The target was the SANTA domain of human Mis18-binding protein 1: VQLQEWMIKSINNNTAICVEGKLIDVTNIYWHSNVIIERIEHNKLRTISGNVYILKGMIDQISMKEAGYPNYLIRKFMFGFPENWKE

The starting antibody Fv, with heavy (H:) and light (L:) chains each numbered sequentially, was: VH: QITLKESGPTLVKPTQTLTLTCTFSGFSLSSKRAFASWIRQPPGKALEWLASIFTWNGKVYNPSLKSRLTVTKDTSKNQVVLTMTNMDPVDTATYYCARIQFFTFFYWGQGTLVTVSS VL: DIQMTQSPSSLSTSVGDRVTITCRASQDISVYLAWYQQKPGKAPKLLIYDATNLQSGVASRFSGSGSGTDFTFTISSLQPEDVATYFCQQTYGPSRTFGQGTKLEIK

Predicted starting complex, target first:
């Protein structure tokens, strides 16, 4: 699954992260992932259900700010998931 | 402060087409994630989702009603419009518009009661 | 289409009691479930999104739990202002489906 205009969302008291964004291979549909359990690469993630997500481009900073996420978190995930993403 | 307000006729005759308008204030529908939905509720009954609009061609309709529904977005007027054809007395309900955030209806309008009768 | 089965359909209990409402999905919907409160004559109000996330401005006595197919909504200590109808809703798929609602009353 490939997403553009993506953002992250914390769940369950900040113990889990999901991603949501625009599906690249399907016209103008937004999608959201199951819980992310593995960082394969900065832009390549695996969910608890086994699906692989590829993030295209930078994080949607405007939507992250509107959702109330602090700037340091937005910068941390700017180009994908950092190696210490669980922290 | 984001607010939504539904407007349109409160009385419609059977077979007529209903057109409802949702006007957004405090939020621009030209924004990237300006997603909206229409939901209805017959008196004393459960909520029923009708349609969602994500982009001009990114629309999802309730499968049981999709032949009767059209949703459009007018960013110049900051409005989302619902059209429902061939109205019937069973379609009498309060109609709500809502803004989607995190795939969830975070902001709702006050609703408008539409009565379908002869 | 994803069906949502909410139980009980009505509940009468006392101020201060713990209230539990359940919602079951016809298929795995991950964490994508919302809970709404609706008072007579008013629009629904979002209480909880993504199963566990409390919406801003919502009292801490409200909570949600669950994942997959089984979800629970809890009011830890019922207050008089909590008299309302409560709805669950799946937010997993492109369509949206609501539970039938639970009417909560005080004895």

All structures and binding outcomes here were computed predictions, not laboratory measurements.

The first step changed H:Asn57 to Glu, L:Tyr32 to Phe and L:Thr52 to Asn. The old residues had touched, respectively, target Asn28, His32 and Ser33, and the Asn12 backbone. The calculation disfavored the trio, leaving the start as the running best. H:Glu57 hydrogen-bonded to target Thr27 and Asn28, and L:Asn52 to Asn12, while L:Phe32 traded Ser33 for Cys18. No single change could be blamed.

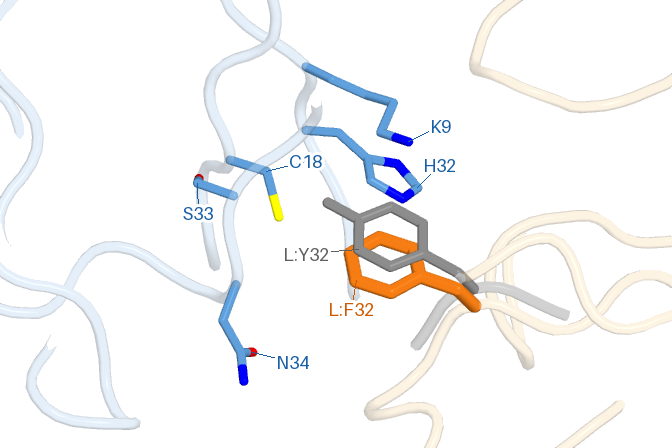
L:Tyr32 to Phe near target Cys18, His32 and Ser33, with the old side chain gray, the new orange and the target blue. In every panel, a dashed line is a polar contact in that particular model; some don't hold up in repeat predictions, and the text doesn't count them.

Next came H:Lys32 to Arg, where lysine had rested against target Glu5. This was predicted to boost binding slightly and was kept. Arginine formed salt bridges with target Glu5 and Asp60, its broad charged group apparently spanning both acids.

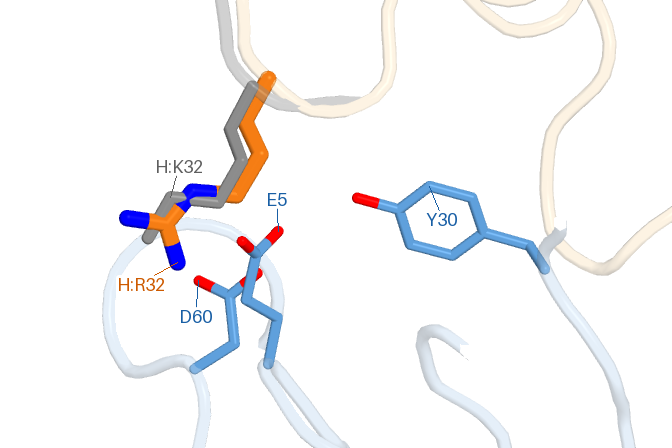
H:Lys32 to Arg beside target Glu5 and Asp60.

Step three combined H:Phe35 to Ile, L:Tyr32 to Thr and L:Tyr92 to Leu. H:Phe35 had contacted target Tyr30, and both tyrosines target His32, L:Tyr92 through its backbone. The variant was far inferior by the score and was dropped. It could not be placed reliably, so contacts gave no explanation.

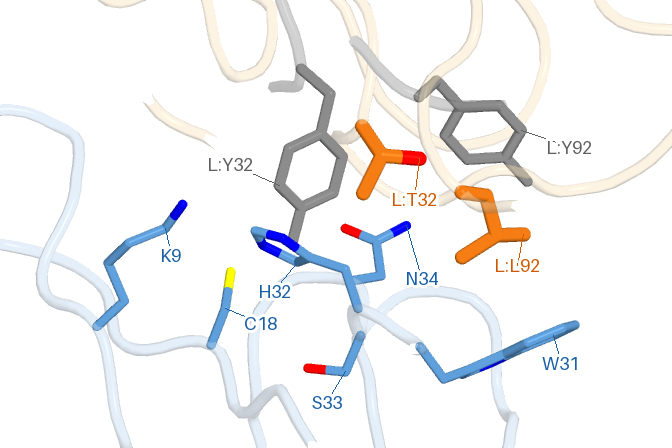
L:Tyr32 to Thr and L:Tyr92 to Leu around target Trp31, His32 and Ser33.

Step four changed H:Phe35 to His, beside target Tyr30, and L:Tyr32 to Phe, beside target His32 and Ser33. Expected to enhance affinity, the pair entered the running best. H:His35 retained its partner, L:Phe32 met target Cys18, His32 and Asn34, and H:Trp56 gained a hydrogen bond to target Glu5. A ring without a hydroxyl may have suited the nonpolar cysteine, though the same change had not rescued step one.

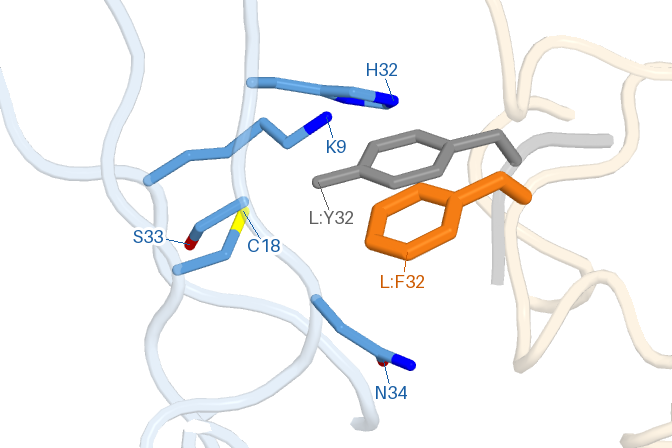
L:Tyr32 to Phe among target Cys18, His32 and Asn34.

In step five, L:Asn53 to Thr accompanied L:Gly93 to Ser and L:Ser95 to Pro. The asparagine had grazed target Ser10, Asn12 and Asn13; the others had no lasting contact. The calculation favored the set, and it was carried forward. The new residues hardly engaged the target, although L:Val31 now reached target Ile11. Removing a flexible glycine and adding a rigid proline may have steadied the third light-chain loop.

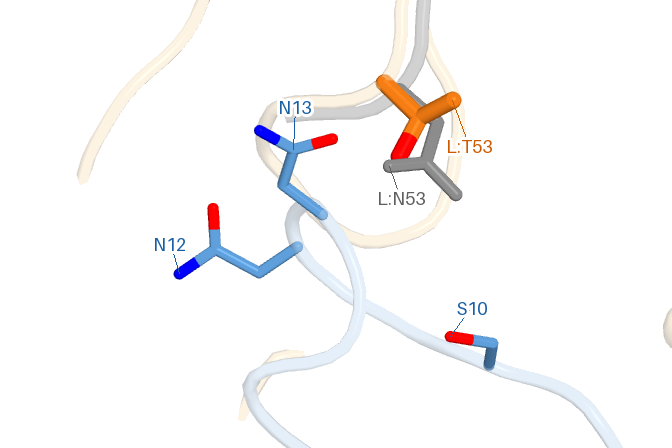
L:Asn53 to Thr near target Ser10, Asn12 and Asn13.

H:Ser31 to Arg followed, at a position lacking a regular target partner. Predicted binding was essentially unchanged, so serine stayed. Arginine formed a salt bridge with target Glu66, perhaps earning only enough to offset its lost hydration and mobility.

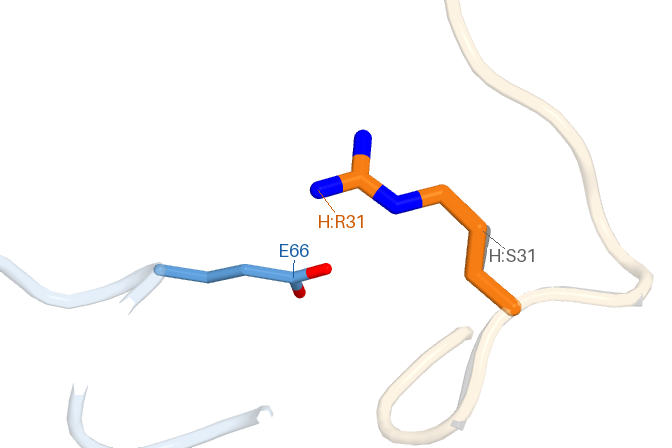
H:Ser31 to Arg with target Glu66.

Step seven returned H:His35 to Phe, next to target Tyr30, and changed L:Asp50 to Ser, where aspartate had formed a salt bridge with target Lys9. The pair was predicted to diminish binding greatly and was discarded. H:Phe35 still touched target Tyr30, while L:Ser50 hydrogen-bonded to Lys9 and contacted Ile11. Losing the charge pair was a plausible cost, though neither change was tested alone.

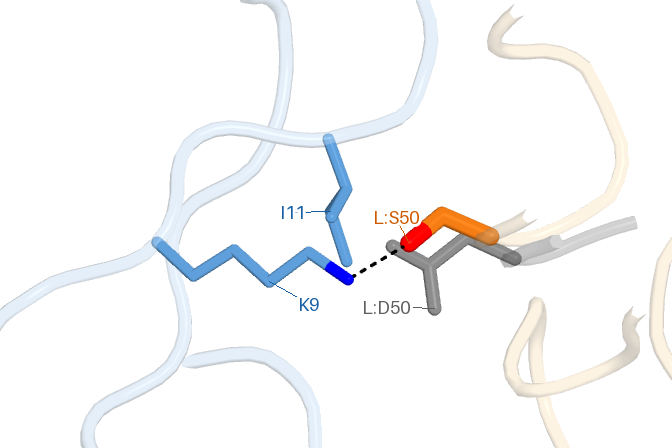
L:Asp50 to Ser beside target Lys9 and Ile11.

Step eight changed H:Gly58 to Thr, where glycine had brushed target Thr27, Asn28 and Ile29. It was inferior by the score, and glycine remained. Threonine hydrogen-bonded to the target Asn28 backbone, but H:Arg32 lost its salt bridge to target Glu5, and H:Trp56 its packing against Glu5 and Gly21. The branched side chain may have displaced its loop.

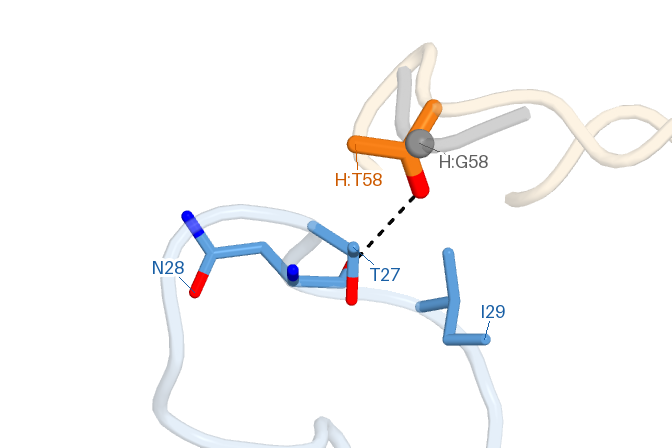
H:Gly58 to Thr alongside target Thr27, Asn28 and Ile29.

Then came H:Arg32 to Thr, replacing a residue that had paired with target Glu5 and Asp60 and leaned on Ile62. The calculation showed no clear preference, so arginine was retained. Threonine kept target Ile62 and hydrogen-bonded to Ser63, suggesting that these salt bridges were replaceable.

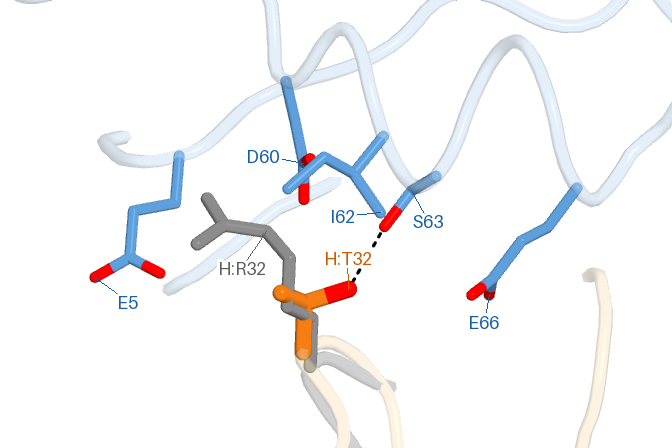
H:Arg32 to Thr near target Glu5, Asp60, Ile62 and Ser63.

Step ten, L:Arg96 to Leu, altered a residue without persistent target contact. It was expected to enhance affinity and joined the running best. Leucine also stayed off the target, but H:Phe102 gained packing against target Cys18, Glu20 and His32, while H:Arg33 lost its salt bridge to Glu20. The effect was probably indirect, with a smaller, neutral neighbor letting the third heavy-chain loop settle differently.

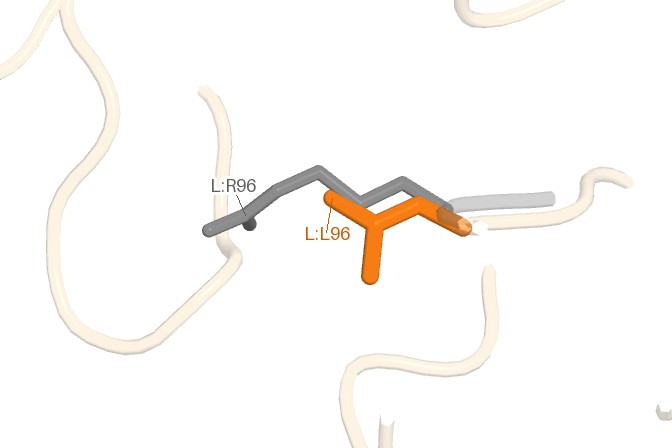
L:Arg96 to Leu, with no target residue near enough to show.

Step eleven paired H:Phe54 to Tyr with H:Phe103 to Gln. The first ring had covered target Ile29 and Tyr30, the second Tyr30, Trp31 and His32. The calculation disfavored the variant, and it was set aside. H:Tyr54 preserved its partners, but H:Gln103 lost target Trp31, as did L:Ser93 and L:Pro94. Polar glutamine likely matched this aromatic patch poorly, although the tyrosine may also have contributed.

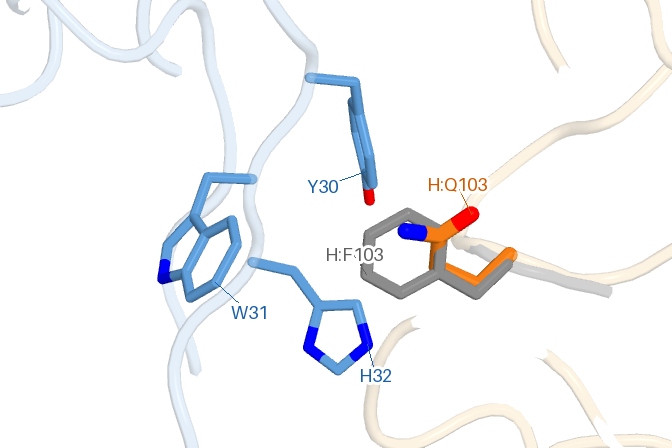
H:Phe103 to Gln against target Tyr30, Trp31 and His32.

Step twelve changed H:Arg32 to Lys, H:Trp56 to Lys and L:Thr53 to Asn. Arginine had contacted target Asp60 and Ile62, and threonine nothing consistently. Tryptophan had hydrogen-bonded to target Glu5 and lain across Gly21, Lys22, Ile29 and Tyr30. Expected to reduce affinity, the set was not kept. H:Lys32 paired with target Glu5 and L:Asn53 skimmed the surface, while H:Lys56 touched only target Lys22 and Asn28. Losing the broad indole ring seemed the likeliest cause.

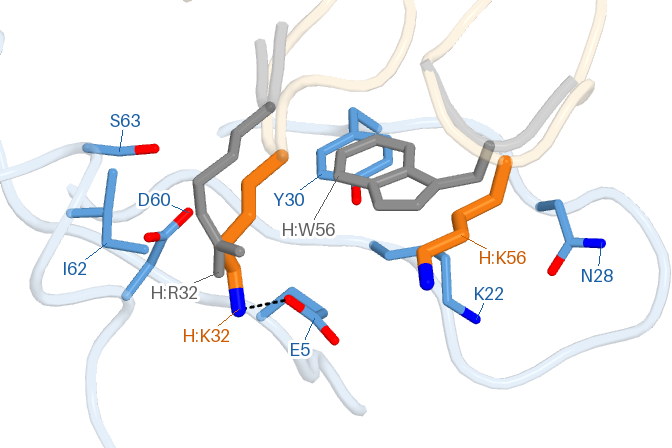
H:Trp56 to Lys and H:Arg32 to Lys amid target Glu5, Lys22, Asn28 and Asp60.

H:Arg33 to Asp and L:Asp50 to Lys came next. Arginine had formed a salt bridge with target Asp60, hydrogen-bonded to Ser63 and the Glu5 backbone, and touched Met7; aspartate had paired with target Lys9. The calculation strongly disfavored the pair, and the running best stood. No trustworthy binding geometry emerged, plausibly because each reversal would have put like charges together at the original site.

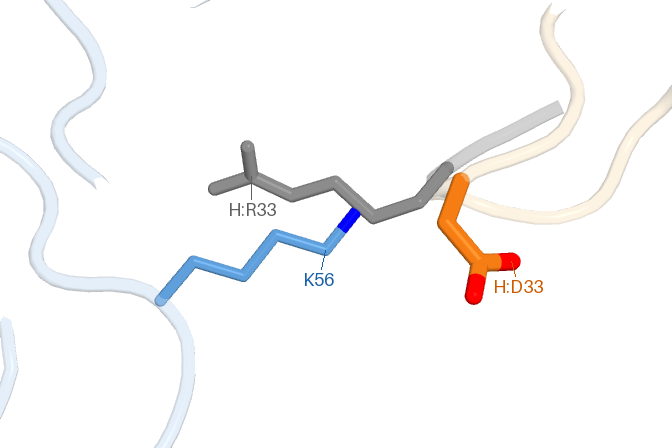
H:Arg33 to Asp near target Lys56, with the previous binder overlaid on the new pose.

Step fourteen changed only H:Trp56 to Asn, replacing the ring that stretched from target Glu5 to Tyr30. This was predicted to diminish binding, so tryptophan stayed. Asparagine touched target Lys22 and hydrogen-bonded to the Asn28 backbone, apparently too little to replace the surface the indole had buried.

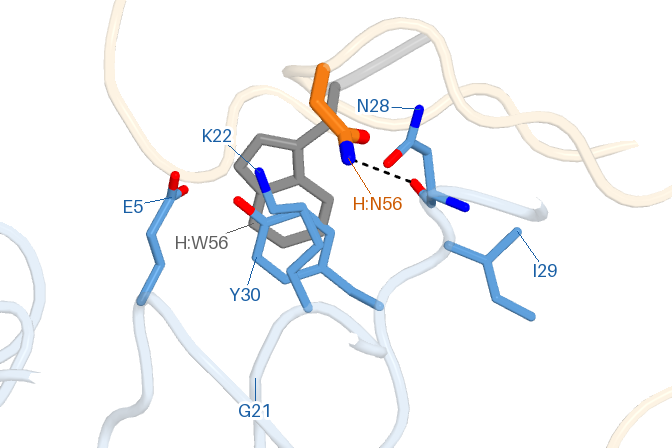
H:Trp56 to Asn near target Glu5, Lys22, Asn28 and Tyr30.

In step fifteen, H:Phe54 to Tyr and H:Trp56 to Lys altered two rings that shared target Ile29 and Tyr30. The result was far inferior by the score and was dropped. H:Tyr54 held those contacts, while H:Lys56 formed a salt bridge with target Glu5 but approached the positive Lys22. Repulsion may have compounded lost packing, though the tyrosine's share was unresolved.

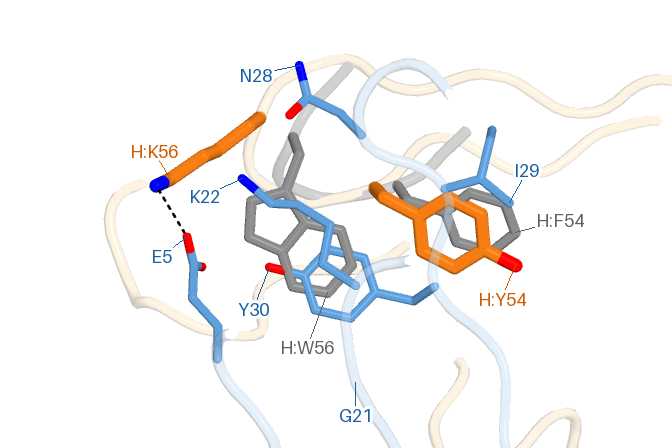
H:Trp56 to Lys and H:Phe54 to Tyr by target Glu5, Lys22, Ile29 and Tyr30.

Step sixteen was H:Trp56 to Ser, again at the patch around target Gly21 and Ile29. It was expected to reduce affinity and was not adopted. Serine, like asparagine, reached just target Lys22 and Asn28. As in every variant lacking this tryptophan, H:Arg33 lost its hydrogen bond to target Ser63 and H:Phe103 its contact with Tyr30, suggesting that the indole also helped seat other loops.

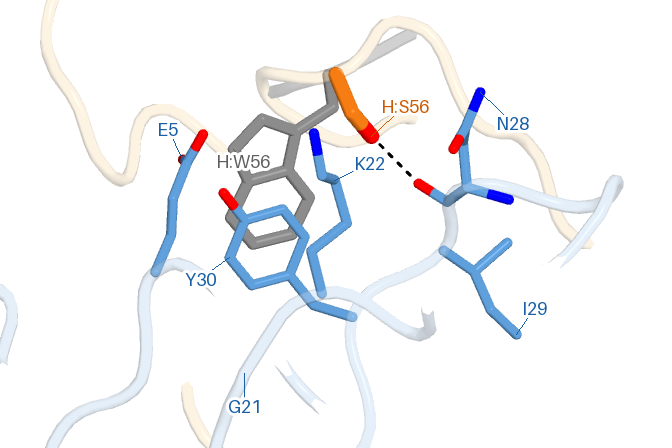
H:Trp56 to Ser beside target Gly21, Lys22, Asn28 and Ile29.

Step seventeen changed L:Phe32 to Met, where the ring had contacted target Ile11, Cys18, His32 and Asn34. The two were comparable by the score, and phenylalanine remained. Methionine kept only target His32 and Asn34, so a flexible hydrophobic side chain apparently sufficed.

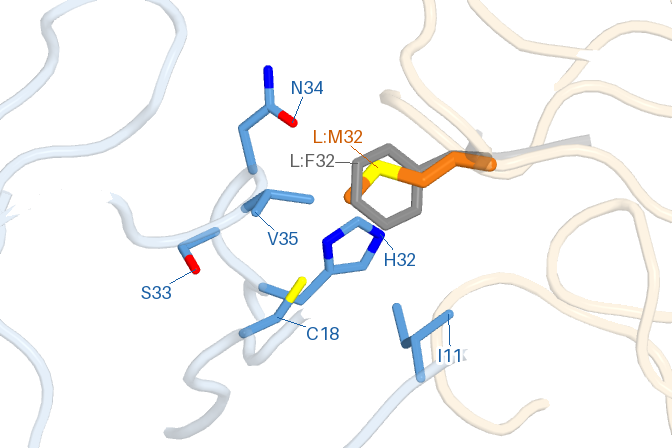
L:Phe32 to Met among target Ile11, Cys18, His32 and Asn34.

The overall best design came from step ten and was predicted to bind far better than the start. It carried H:Arg32, H:His35, L:Phe32, L:Thr53, L:Ser93, L:Pro95 and L:Leu96: VH: QITLKESGPTLVKPTQTLTLTCTFSGFSLSSRRAHASWIRQPPGKALEWLASIFTWNGKVYNPSLKSRLTVTKDTSKNQVVLTMTNMDPVDTATYYCARIQFFTFFYWGQGTLVTVSS VL: DIQMTQSPSSLSTSVGDRVTITCRASQDISVFLAWYQQKPGKAPKLLIYDATTLQSGVASRFSGSGSGTDFTFTISSLQPEDVATYFCQQTYSPPLTFGQGTKLEIK

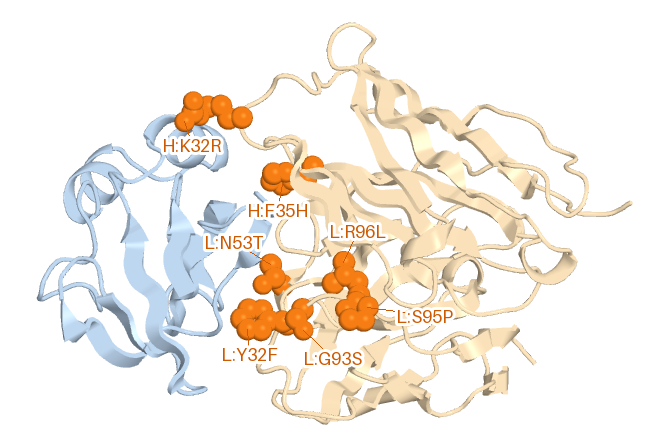
The final complex, with the target pale blue, the binder pale orange and side chains differing from the start as orange spheres.

Against this target, the predictions favored an aromatic core: H:Phe54 and H:Trp56 over target Ile29 and Tyr30, H:Phe103 along Tyr30, Trp31 and His32, and H:Phe102 against Cys18 and Glu20. They also favored complementary charges, with H:Arg33 facing target Asp60 and L:Asp50 facing Lys9. Position L:32 accepted phenylalanine or methionine, and H:32 arginine or threonine, while leucine was preferred to arginine behind the interface at L:96. The calculations argued against small polar residues or lysine at H:56, threonine at H:58, and combinations that removed core rings or those charge pairs, even when new polar contacts appeared in exchange.